# Mutating a helical minibinder against Mini-ribonuclease 3

The starting design was a 77-residue minibinder that laid its third helix across a mostly helical surface of Mini-ribonuclease 3 from Eubacteriales.

Target sequence: MNNQDCSAAVYAYVGDAVLEVYIREKLASSGISDTGTLSAMAQKLVCAEAQSLRLENILPLLSDEETTVYRLGRNHKTKTTPKHSTPGQYHRATGFEAVFGWLHLSGKTERARELFSAAYSDI

Starting binder sequence: SSLKRVRKMIRDYLNKVKKKGLLSRKEVRENFEKLMKKYERIAKESGEDEDALSKDDFDELDFDLSAIRDEAIIESQ

Computed backbone of the complex, before any changes:
């Protein structure tokens, strides 16, 4: 995996799933048992706008390596931007996801969960 | 107008950076001012108060503004 652009896209691809698991775990602990409600709550937290907001909480905490991965994901060239977010929100969300994907694929699960807890500390 | 929208977008992002209590305001302000001058020039070259900027121009501006904000946060440490 020597192409950094391809790697950033793959990291974000994996990171999307990693964040979904972490978010669903957090919501499962809330005491809510209706899965329709849980699914709706999760959707609000995984969207690009929400991820872009959560990124703000961890940017100052990123290591140099993590920051490099964030920039690669954020700056990854894309053909389209989703209707529900601004280009800045979409690209920041991609960088956010790439960090979590990279940490997961690198076996740094404890660090990934630490950053997740910090990113989502106010819920 | 295109220029009014550009100024609002830049002001909104600058206010977000100010709320974070970030860092060398001169460097951040200079980056925002460079973007303002760029888009003011485009608007003036296309004529007064017309649709001088396309959707793609506004999308690029939004991306550029968000990147300046990110780098200000990263460099604050």
């Amino acid at each position: 995996m020597n192409n950094q652009d391809c790697s950033a896209a793959v990291y974000a691809y994996v990171g999307d799933a990693v964040l979904e698991v972490y978010i669903r775990e957090k919501l499962a602990s809330s005491g809510i048992s209706d899965t329709g409600t849980l699914s709706a709550m999760a959707q609000k937290l995984v969207c690009a706008e929400a991820q872009s907001l959560r990124l703000e909480n961890i940017l100052p905490l990123l290591s140099d390596e993590e920051t490099t991965v964030y920039r690669l994901g954020r700056n990854h060239k894309t053909k389209t931007t989703p209707k529900h977010s601004t280009p800045g929100q979409y690209h920041r969300a991609t960088g956010f996801e790439a960090v979590f994907g990279w940490l997961h694929l690198s076996g740094k699960t404890e660090r990934a969960r630490e950053l997740f807890s910090a990113a989502y500390s106010d819920i | 107008s295109s220029l009014k929208r550009v100024r609002k977008m830049i002001r909104d992002y600058l206010n977000k950076v100010k709320k974070k209590g970030l860092l060398s305001r001169k460097e951040v302000r200079e980056n925002f001012e460079k973007l303002m001058k760029k888009y003011e020039r485009i608007a003036k070259e296309s004529g007064e108060d017309e649709d001088a900027l396309s959707k793609d121009d506004f999308d690029e501006l939004d991306f550029d503004l968000s990147a300046i904000r990110d780098e200000a946060i990263i460099e604050s440490q």

All structures and binding outcomes described here came from computation, and none was measured.

At the centre of the interface, binder D70 formed salt bridges with target R74 and R92 and a hydrogen bond with target Y70, while binder E71 paired with target R71 and R74. On one side, binder I73, I74 and Q77 covered a patch around target L59 and P60. On the other, binder D59, D62, F63 and S66 met the target stretch from T86 to H91. Binder R69 and, from helix 1, K20 both reached target E56.

Each trial mutated the best design so far, called the incumbent, and was compared with it.

## Trial 1: K20→R

Binder K20, which rested against target E56, became arginine. Computed binding was essentially unchanged, and the starting design remained the incumbent. R20 kept the contact and added a salt bridge to E56. Exposed ion pairs compete with water, which may explain why this one brought no clear gain.

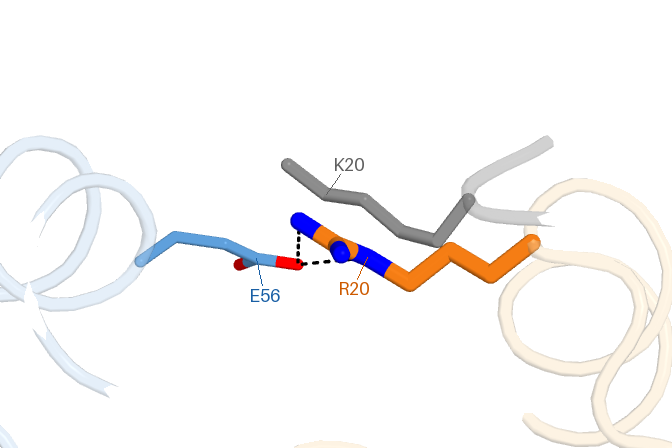
K20→R beside target E56, with the old side chain in gray, the new one in orange and the target residue in blue. Each close-up shows one of several predicted models, with close polar atoms joined by dashes; only those that persist from model to model count as bonds in the text.

## Trial 2: E71→D

In helix 3, binder E71 paired with target R71 and R74 and was shortened to aspartate. The variant was predicted to bind about as well and was not kept. D71 held both partners. Nearby, binder E75 gained a salt bridge to target R71 and binder D70 lost its bridge to target R74, among other shifts. The gains and losses apparently balanced.

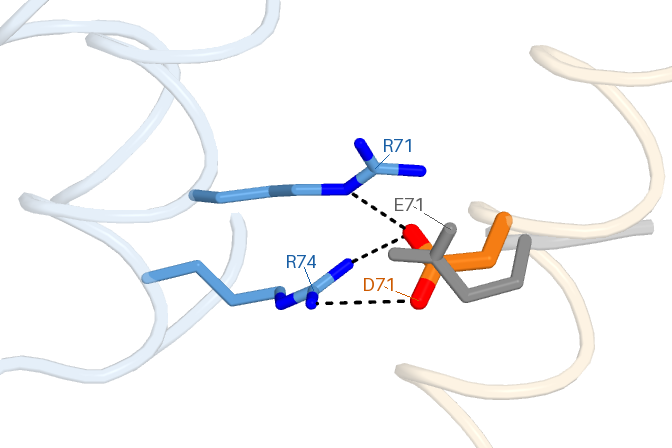
E71→D with target R71 and R74.

## Trial 3: F63→Y, I73→V and I74→M

Three hydrophobic residues of helix 3 changed. F63 had touched target H91, I73 had covered target E56, L59 and P60, and I74 had met target L59 and T67. Computed binding went down, so the incumbent stayed.

Y63 added a hydrogen bond to target N75 and M74 extended to target Y70, but V73 retained only L59. The reduced coverage at position 73 was a plausible cause, although the three effects could not be separated.

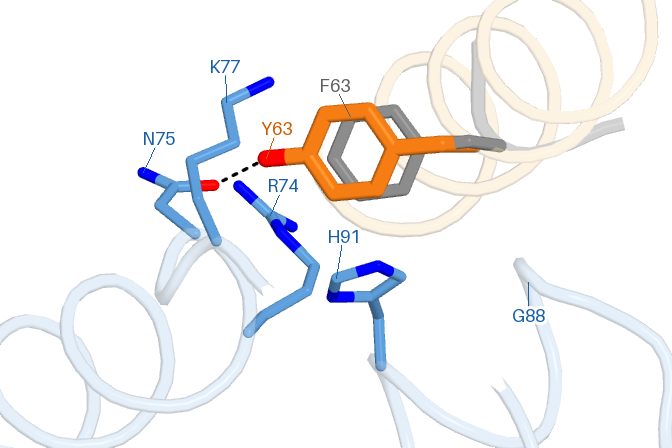
F63→Y among target R74, N75, K77, G88 and H91.

## Trial 4: R69→P, D70→N and E71→K

These mutations replaced binder R69, the partner of target E56, and the adjacent acids that engaged target R71, R74 and R92. The variant was predicted to bind far worse and was dropped. It could not be placed reliably on the target, so its contacts were unknown. Any of the changes could have hurt: proline disrupts helices, asparagine removed a negative charge, and lysine brought a positive one toward arginines.

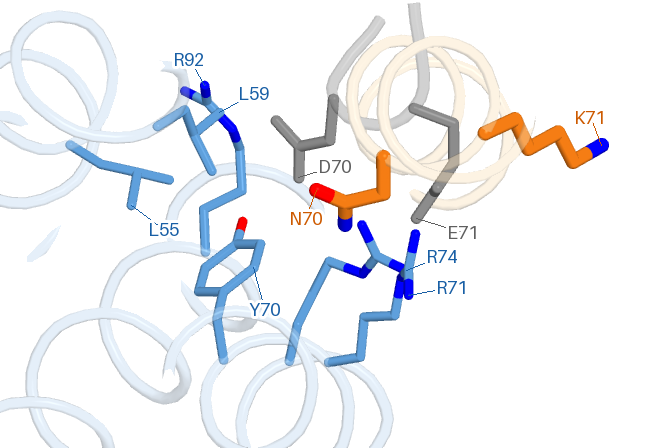
D70→N and E71→K laid onto the earlier design's pose, near target Y70, R71, R74 and R92.

## Trial 5: D62→N, D70→Q and E71→Y

Three binder acids became neutral. D62 had hydrogen-bonded to target T86 and the backbone of G88, while D70 and E71 had faced the target's arginines. Computed binding fell steeply, and the mutations were discarded. No dependable arrangement of the complex emerged. Loss of charge complementarity was the likely reason, though no single mutation could be blamed.

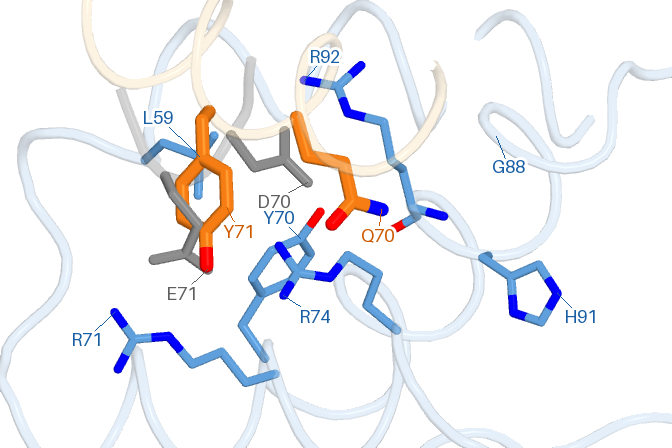
D70→Q and E71→Y superimposed on the earlier design's pose, with target residues including Y70, R71, R74 and R92.

## Trial 6: A67→L, R69→K and I74→T

Before these mutations, binder A67 only grazed target R74, R69 paired with target E56, and I74 lay against target L59 and T67. The combination was predicted to bind worse and was set aside.

L67 made fuller contact with target R74, but K69 lost the salt bridge and T74 had no lasting partner. Binder E71 also lost its bridge to target R74, and binder D70 its packing against target R92. Placing a small polar residue at the hydrophobic patch may have contributed.

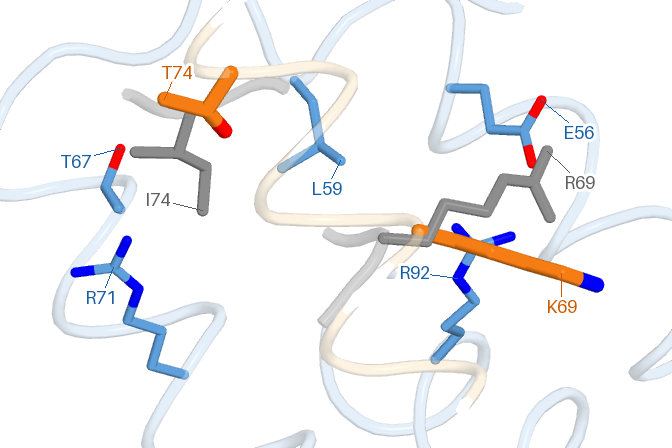
I74→T and R69→K with target E56, L59, T67, R71 and R92.

## Trial 7: D70→Q and E71→Y

The binder acids facing target R71, R74 and R92 were replaced as in trial 5, this time with D62 intact. Computed binding again dropped sharply, leaving the incumbent in place. The variant had no trustworthy pose. Changing this pair was therefore enough for a large predicted loss, probably because the arginines lost their countercharges.

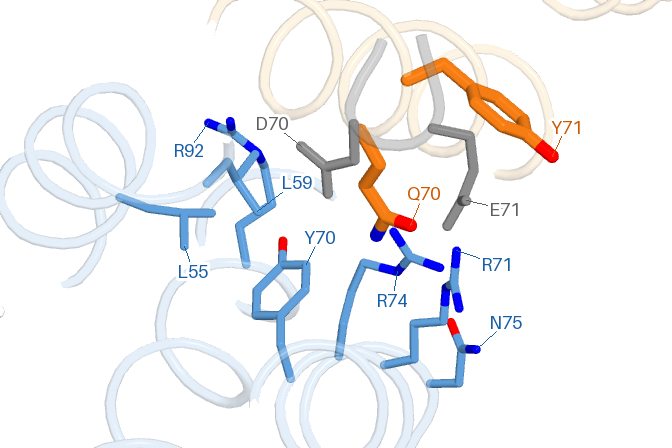
D70→Q and E71→Y overlaid on the earlier design's pose, near target Y70, R71, R74, N75 and R92.

## Trial 8: D70→K

Binder D70 alone became lysine. The aspartate had lain against target L59, hydrogen-bonded to target Y70 and bridged target R74 and R92. This variant was predicted to bind much worse and was rejected. Its position on the target was uncertain, but the single mutation showed how sensitive this site was. Lysine presumably replaced attraction with repulsion, and its charged amine could not accept a hydrogen bond from the tyrosine.

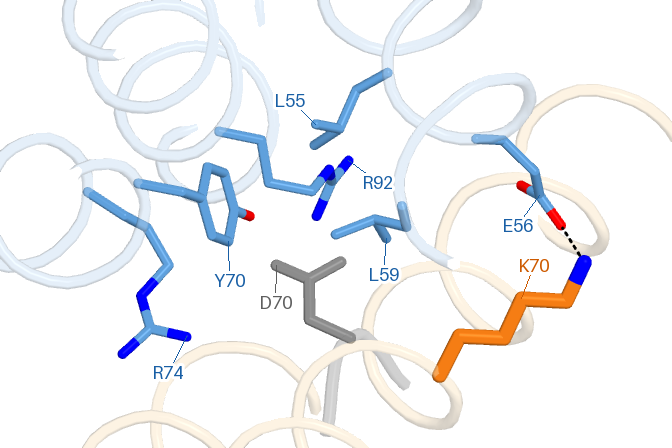
D70→K with target L55, E56, L59, Y70, R74 and R92.

## Trial 9: K20→H, R69→E and E71→W

Binder K20 and R69 had both contacted target E56, and binder E71 had paired with target R71 and R74. With all three replaced, computed binding went far down, and the incumbent stood. There was no reliable complex to inspect. An acid facing E56 and a bulky neutral ring facing the arginines were both plausible liabilities.

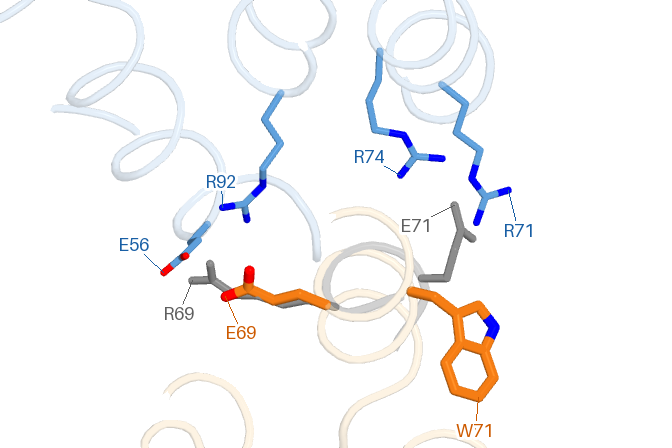
R69→E and E71→W with target E56, R71, R74 and R92.

## Trial 10: I73→S

Serine replaced binder I73, which had covered target E56, L59 and P60. The result was a large fall in computed binding, and isoleucine was retained. S73 merely brushed L59. The interface evidently depended on nonpolar bulk here as well as on its charged centre, in keeping with the suspicion about valine in trial 3.

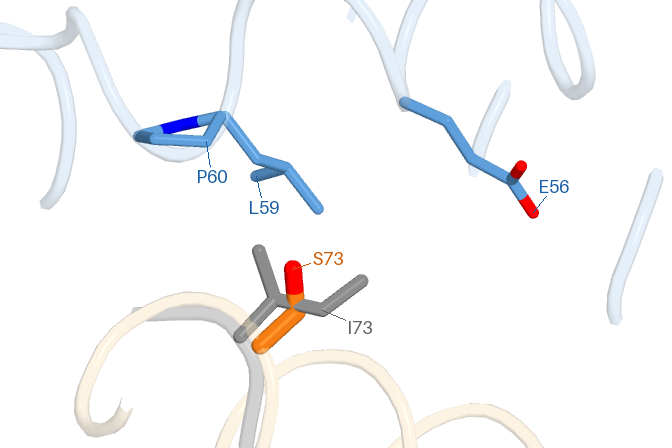
I73→S beside target E56, L59 and P60.

## Trial 11: A67→V

Binder A67, scarcely in reach of target R74, became valine. The variant was predicted to bind better and became the incumbent. V67 sat against R74. Arginine has a hydrocarbon stem beneath its charged tip, and valine probably helped bury some of that surface. Leucine had also reached R74 in trial 6, where the accompanying mutations may have masked any benefit.

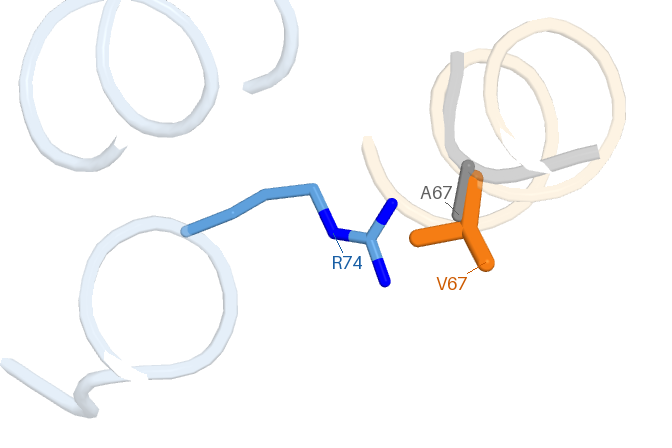
A67→V beside target R74.

## Trial 12: Y13→Q and V67→Q

Glutamine replaced both Y13, in helix 1 without a regular target contact, and V67, which leaned on target R74. Computed binding held level, so the V67 design remained the incumbent. Q13 made no stable contact, and Q67 still lay against R74. This suggested that reaching the arginine mattered more than being strictly hydrophobic.

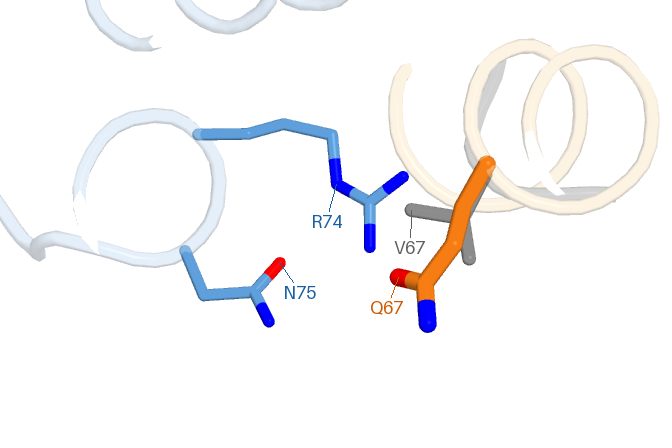
V67→Q with target R74 and N75.

## Trial 13: K20→R and R69→L

In the incumbent, binder K20 and R69 both formed salt bridges with target E56, but R69 also lay near the positive target R92. Computed binding went up with the two mutations, and both were carried forward alongside V67.

R20 maintained a bridge to E56, while L69 only skimmed E56 and R92. Since K20→R alone had made little difference in the starting design, relief of repulsion at position 69 was an attractive explanation. However, R69→L was never tested alone.

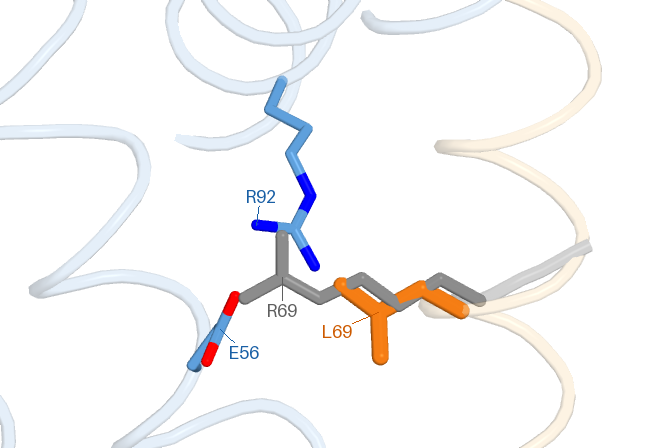
R69→L with target E56 and R92.

## Trial 14: K19→A and E40→K

Neither binder K19 in helix 1 nor E40 in helix 2 had a persistent target contact. Mutating them left predicted binding about the same, and the incumbent was kept. A19 and K40 found no partners either, so these charge changes probably lay too far from the interface to matter.

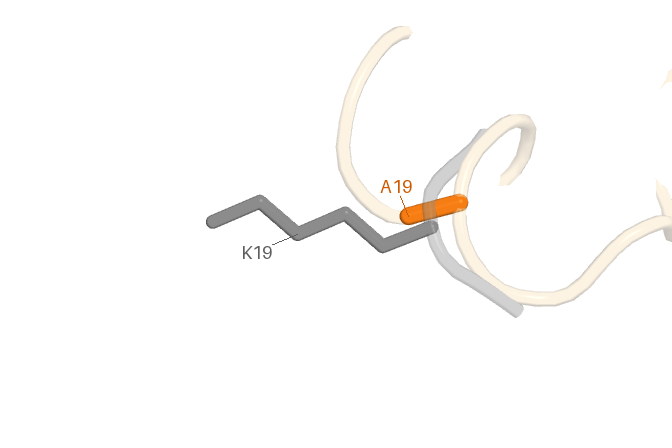
K19→A, with no target residue close enough to draw.

## Trial 15: K16→E, R29→N and S66→A

Binder S66 in helix 3 rested on target G88, whereas K16 in helix 1 and R29 in helix 2 did not engage the target consistently. The triple mutant was predicted to bind better and took over as incumbent.

A66 touched target R92 as well as G88. Binder F63 gained contact with target N75, and binder I74 lost target T67. Alanine favors helices and may have allowed a closer fit. E16 and N29 remained off the interface, but they made the binder more negative opposite an arginine-rich site, so the credit could not be assigned to one mutation.

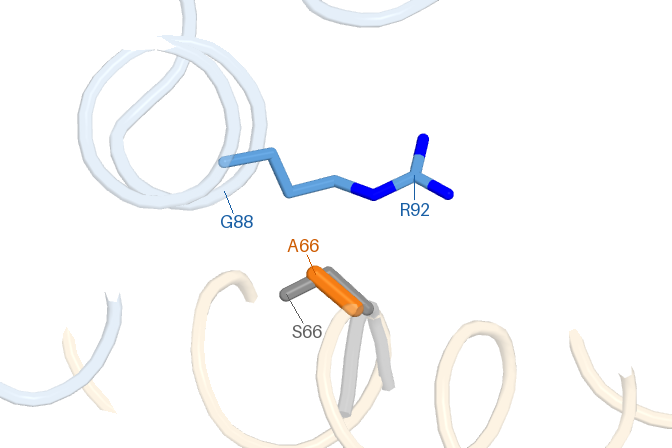
S66→A with target G88 and R92.

## Trial 16: R11→L and E33→D

This trial changed binder R11 in helix 1 and E33 in helix 2, both without a steady partner on the target. Computed binding hardly moved, and neither mutation was adopted. The new side chains also stayed clear of the interface. Removing a positive charge was thus no general route to better predicted binding.

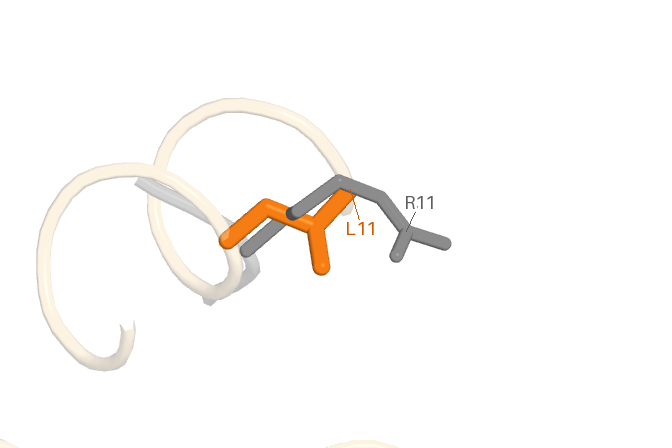
R11→L, with no target residue near enough to show.

## Trial 17: K8→R, K19→A and E40→K

The mutations of trial 14 returned together with K8→R in helix 1, all at binder positions lacking stable target contacts. The variant was predicted to bind much like the incumbent, which stayed. None of the replacements engaged the target, which probably accounted for the result.

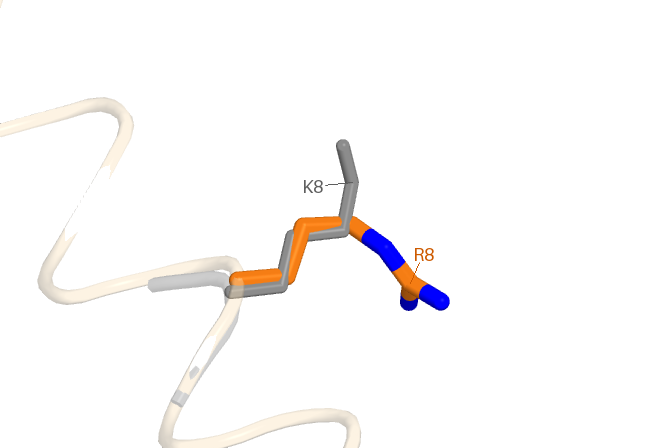
K8→R, with no target residue within drawing range.

## Trial 18: A66→Q, V67→Y and I74→E

Along helix 3, A66 had fitted against target G88 and R92, V67 against target R74, and I74 against target L59. Computed binding went down by a wide margin, and the variant was discarded.

Q66 added a hydrogen bond to target R92, Y67 still met target R74, and E74 exchanged the L59 contact for a salt bridge to target R71. Among other shifts, binder F63 lost target R74 and N75. The larger residues may have disturbed the seating of the helix, or the hydrophobic contact at position 74 may have been missed. Either way, new polar bonds did not ensure better predicted binding.

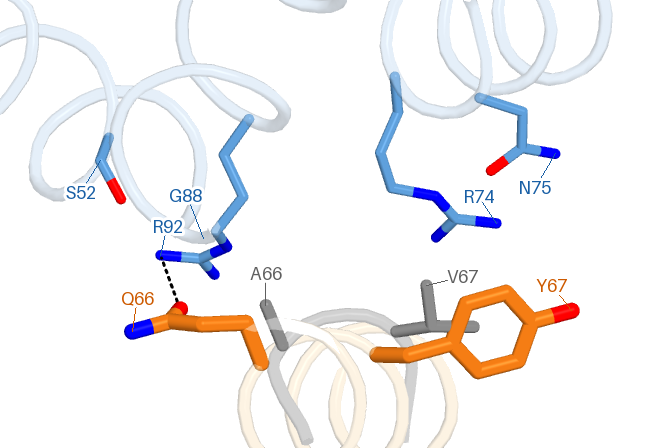
A66→Q and V67→Y with target S52, R74, N75, G88 and R92.

## Trial 19: R25→K

Binder R25, in helix 2 with no sustained target contact, became lysine. There was no appreciable change in computed binding, and the incumbent was retained. K25 preserved the charge and likewise lay off the interface, so the target presumably met much the same surface.

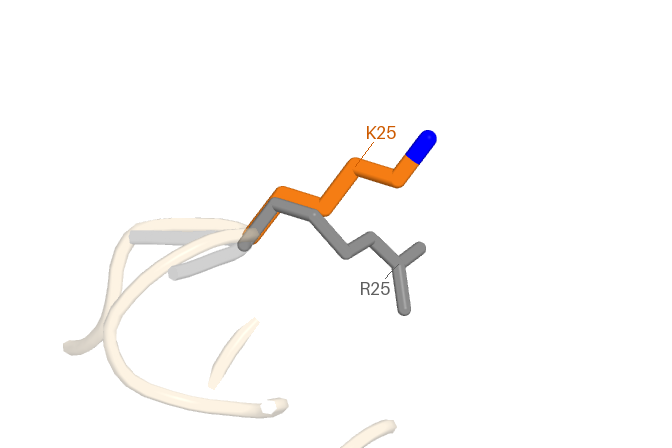
R25→K, with no target residue close enough to appear.

## The final design

The best design overall was the incumbent from trial 15, carrying K16→E, K20→R, R29→N, S66→A, A67→V and R69→L. It was predicted to bind far better than the starting design, and its interface was modelled with confidence.

Final binder sequence: SSLKRVRKMIRDYLNEVKKRGLLSRKEVNENFEKLMKKYERIAKESGEDEDALSKDDFDELDFDLAVILDEAIIESQ

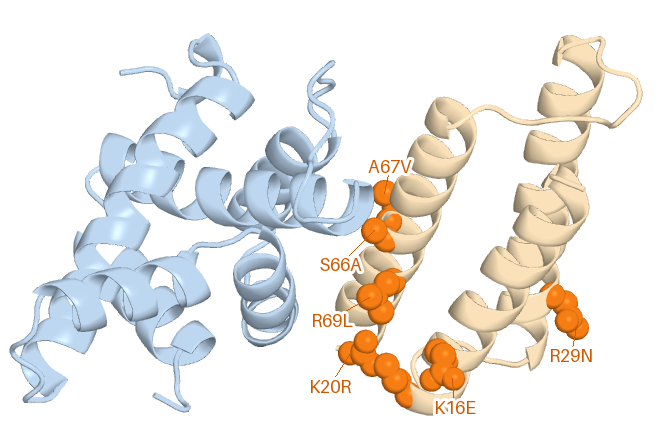
The whole final complex, with the target in pale blue, the binder in pale orange and the side chains that differ from the start as orange spheres.

## What this target wants from a binder

The predictions favored a helix with an acidic centre and a hydrophobic patch beside it. Aspartate at binder position 70 suited target Y70, R74 and R92, and either glutamate or aspartate at position 71 suited target R71 and R74. Position 73 needed nonpolar bulk, supplied by isoleucine, over target L59 and P60. Isoleucine also seemed preferable at position 74, although it was only ever changed alongside other residues.

Around this core, the predictions favored a side chain at binder position 67 long enough to reach target R74, with valine and glutamine performing alike. The best design also had a small alanine at 66, an uncharged residue at 69 near target R92, and a basic residue at 20 for target E56, though those choices came from combined mutations. It retained binder D62 for hydrogen bonds to target T86 and G88, and the aromatic F63 against target H91.

The clearest things to avoid were a positive charge at binder position 70, replacement of both central acids with neutral residues, and a small polar residue at 73. Enlarging positions 66 and 67 while charging 74 was also strongly disfavored. Mutations confined to positions away from the interface left computed binding about where it was.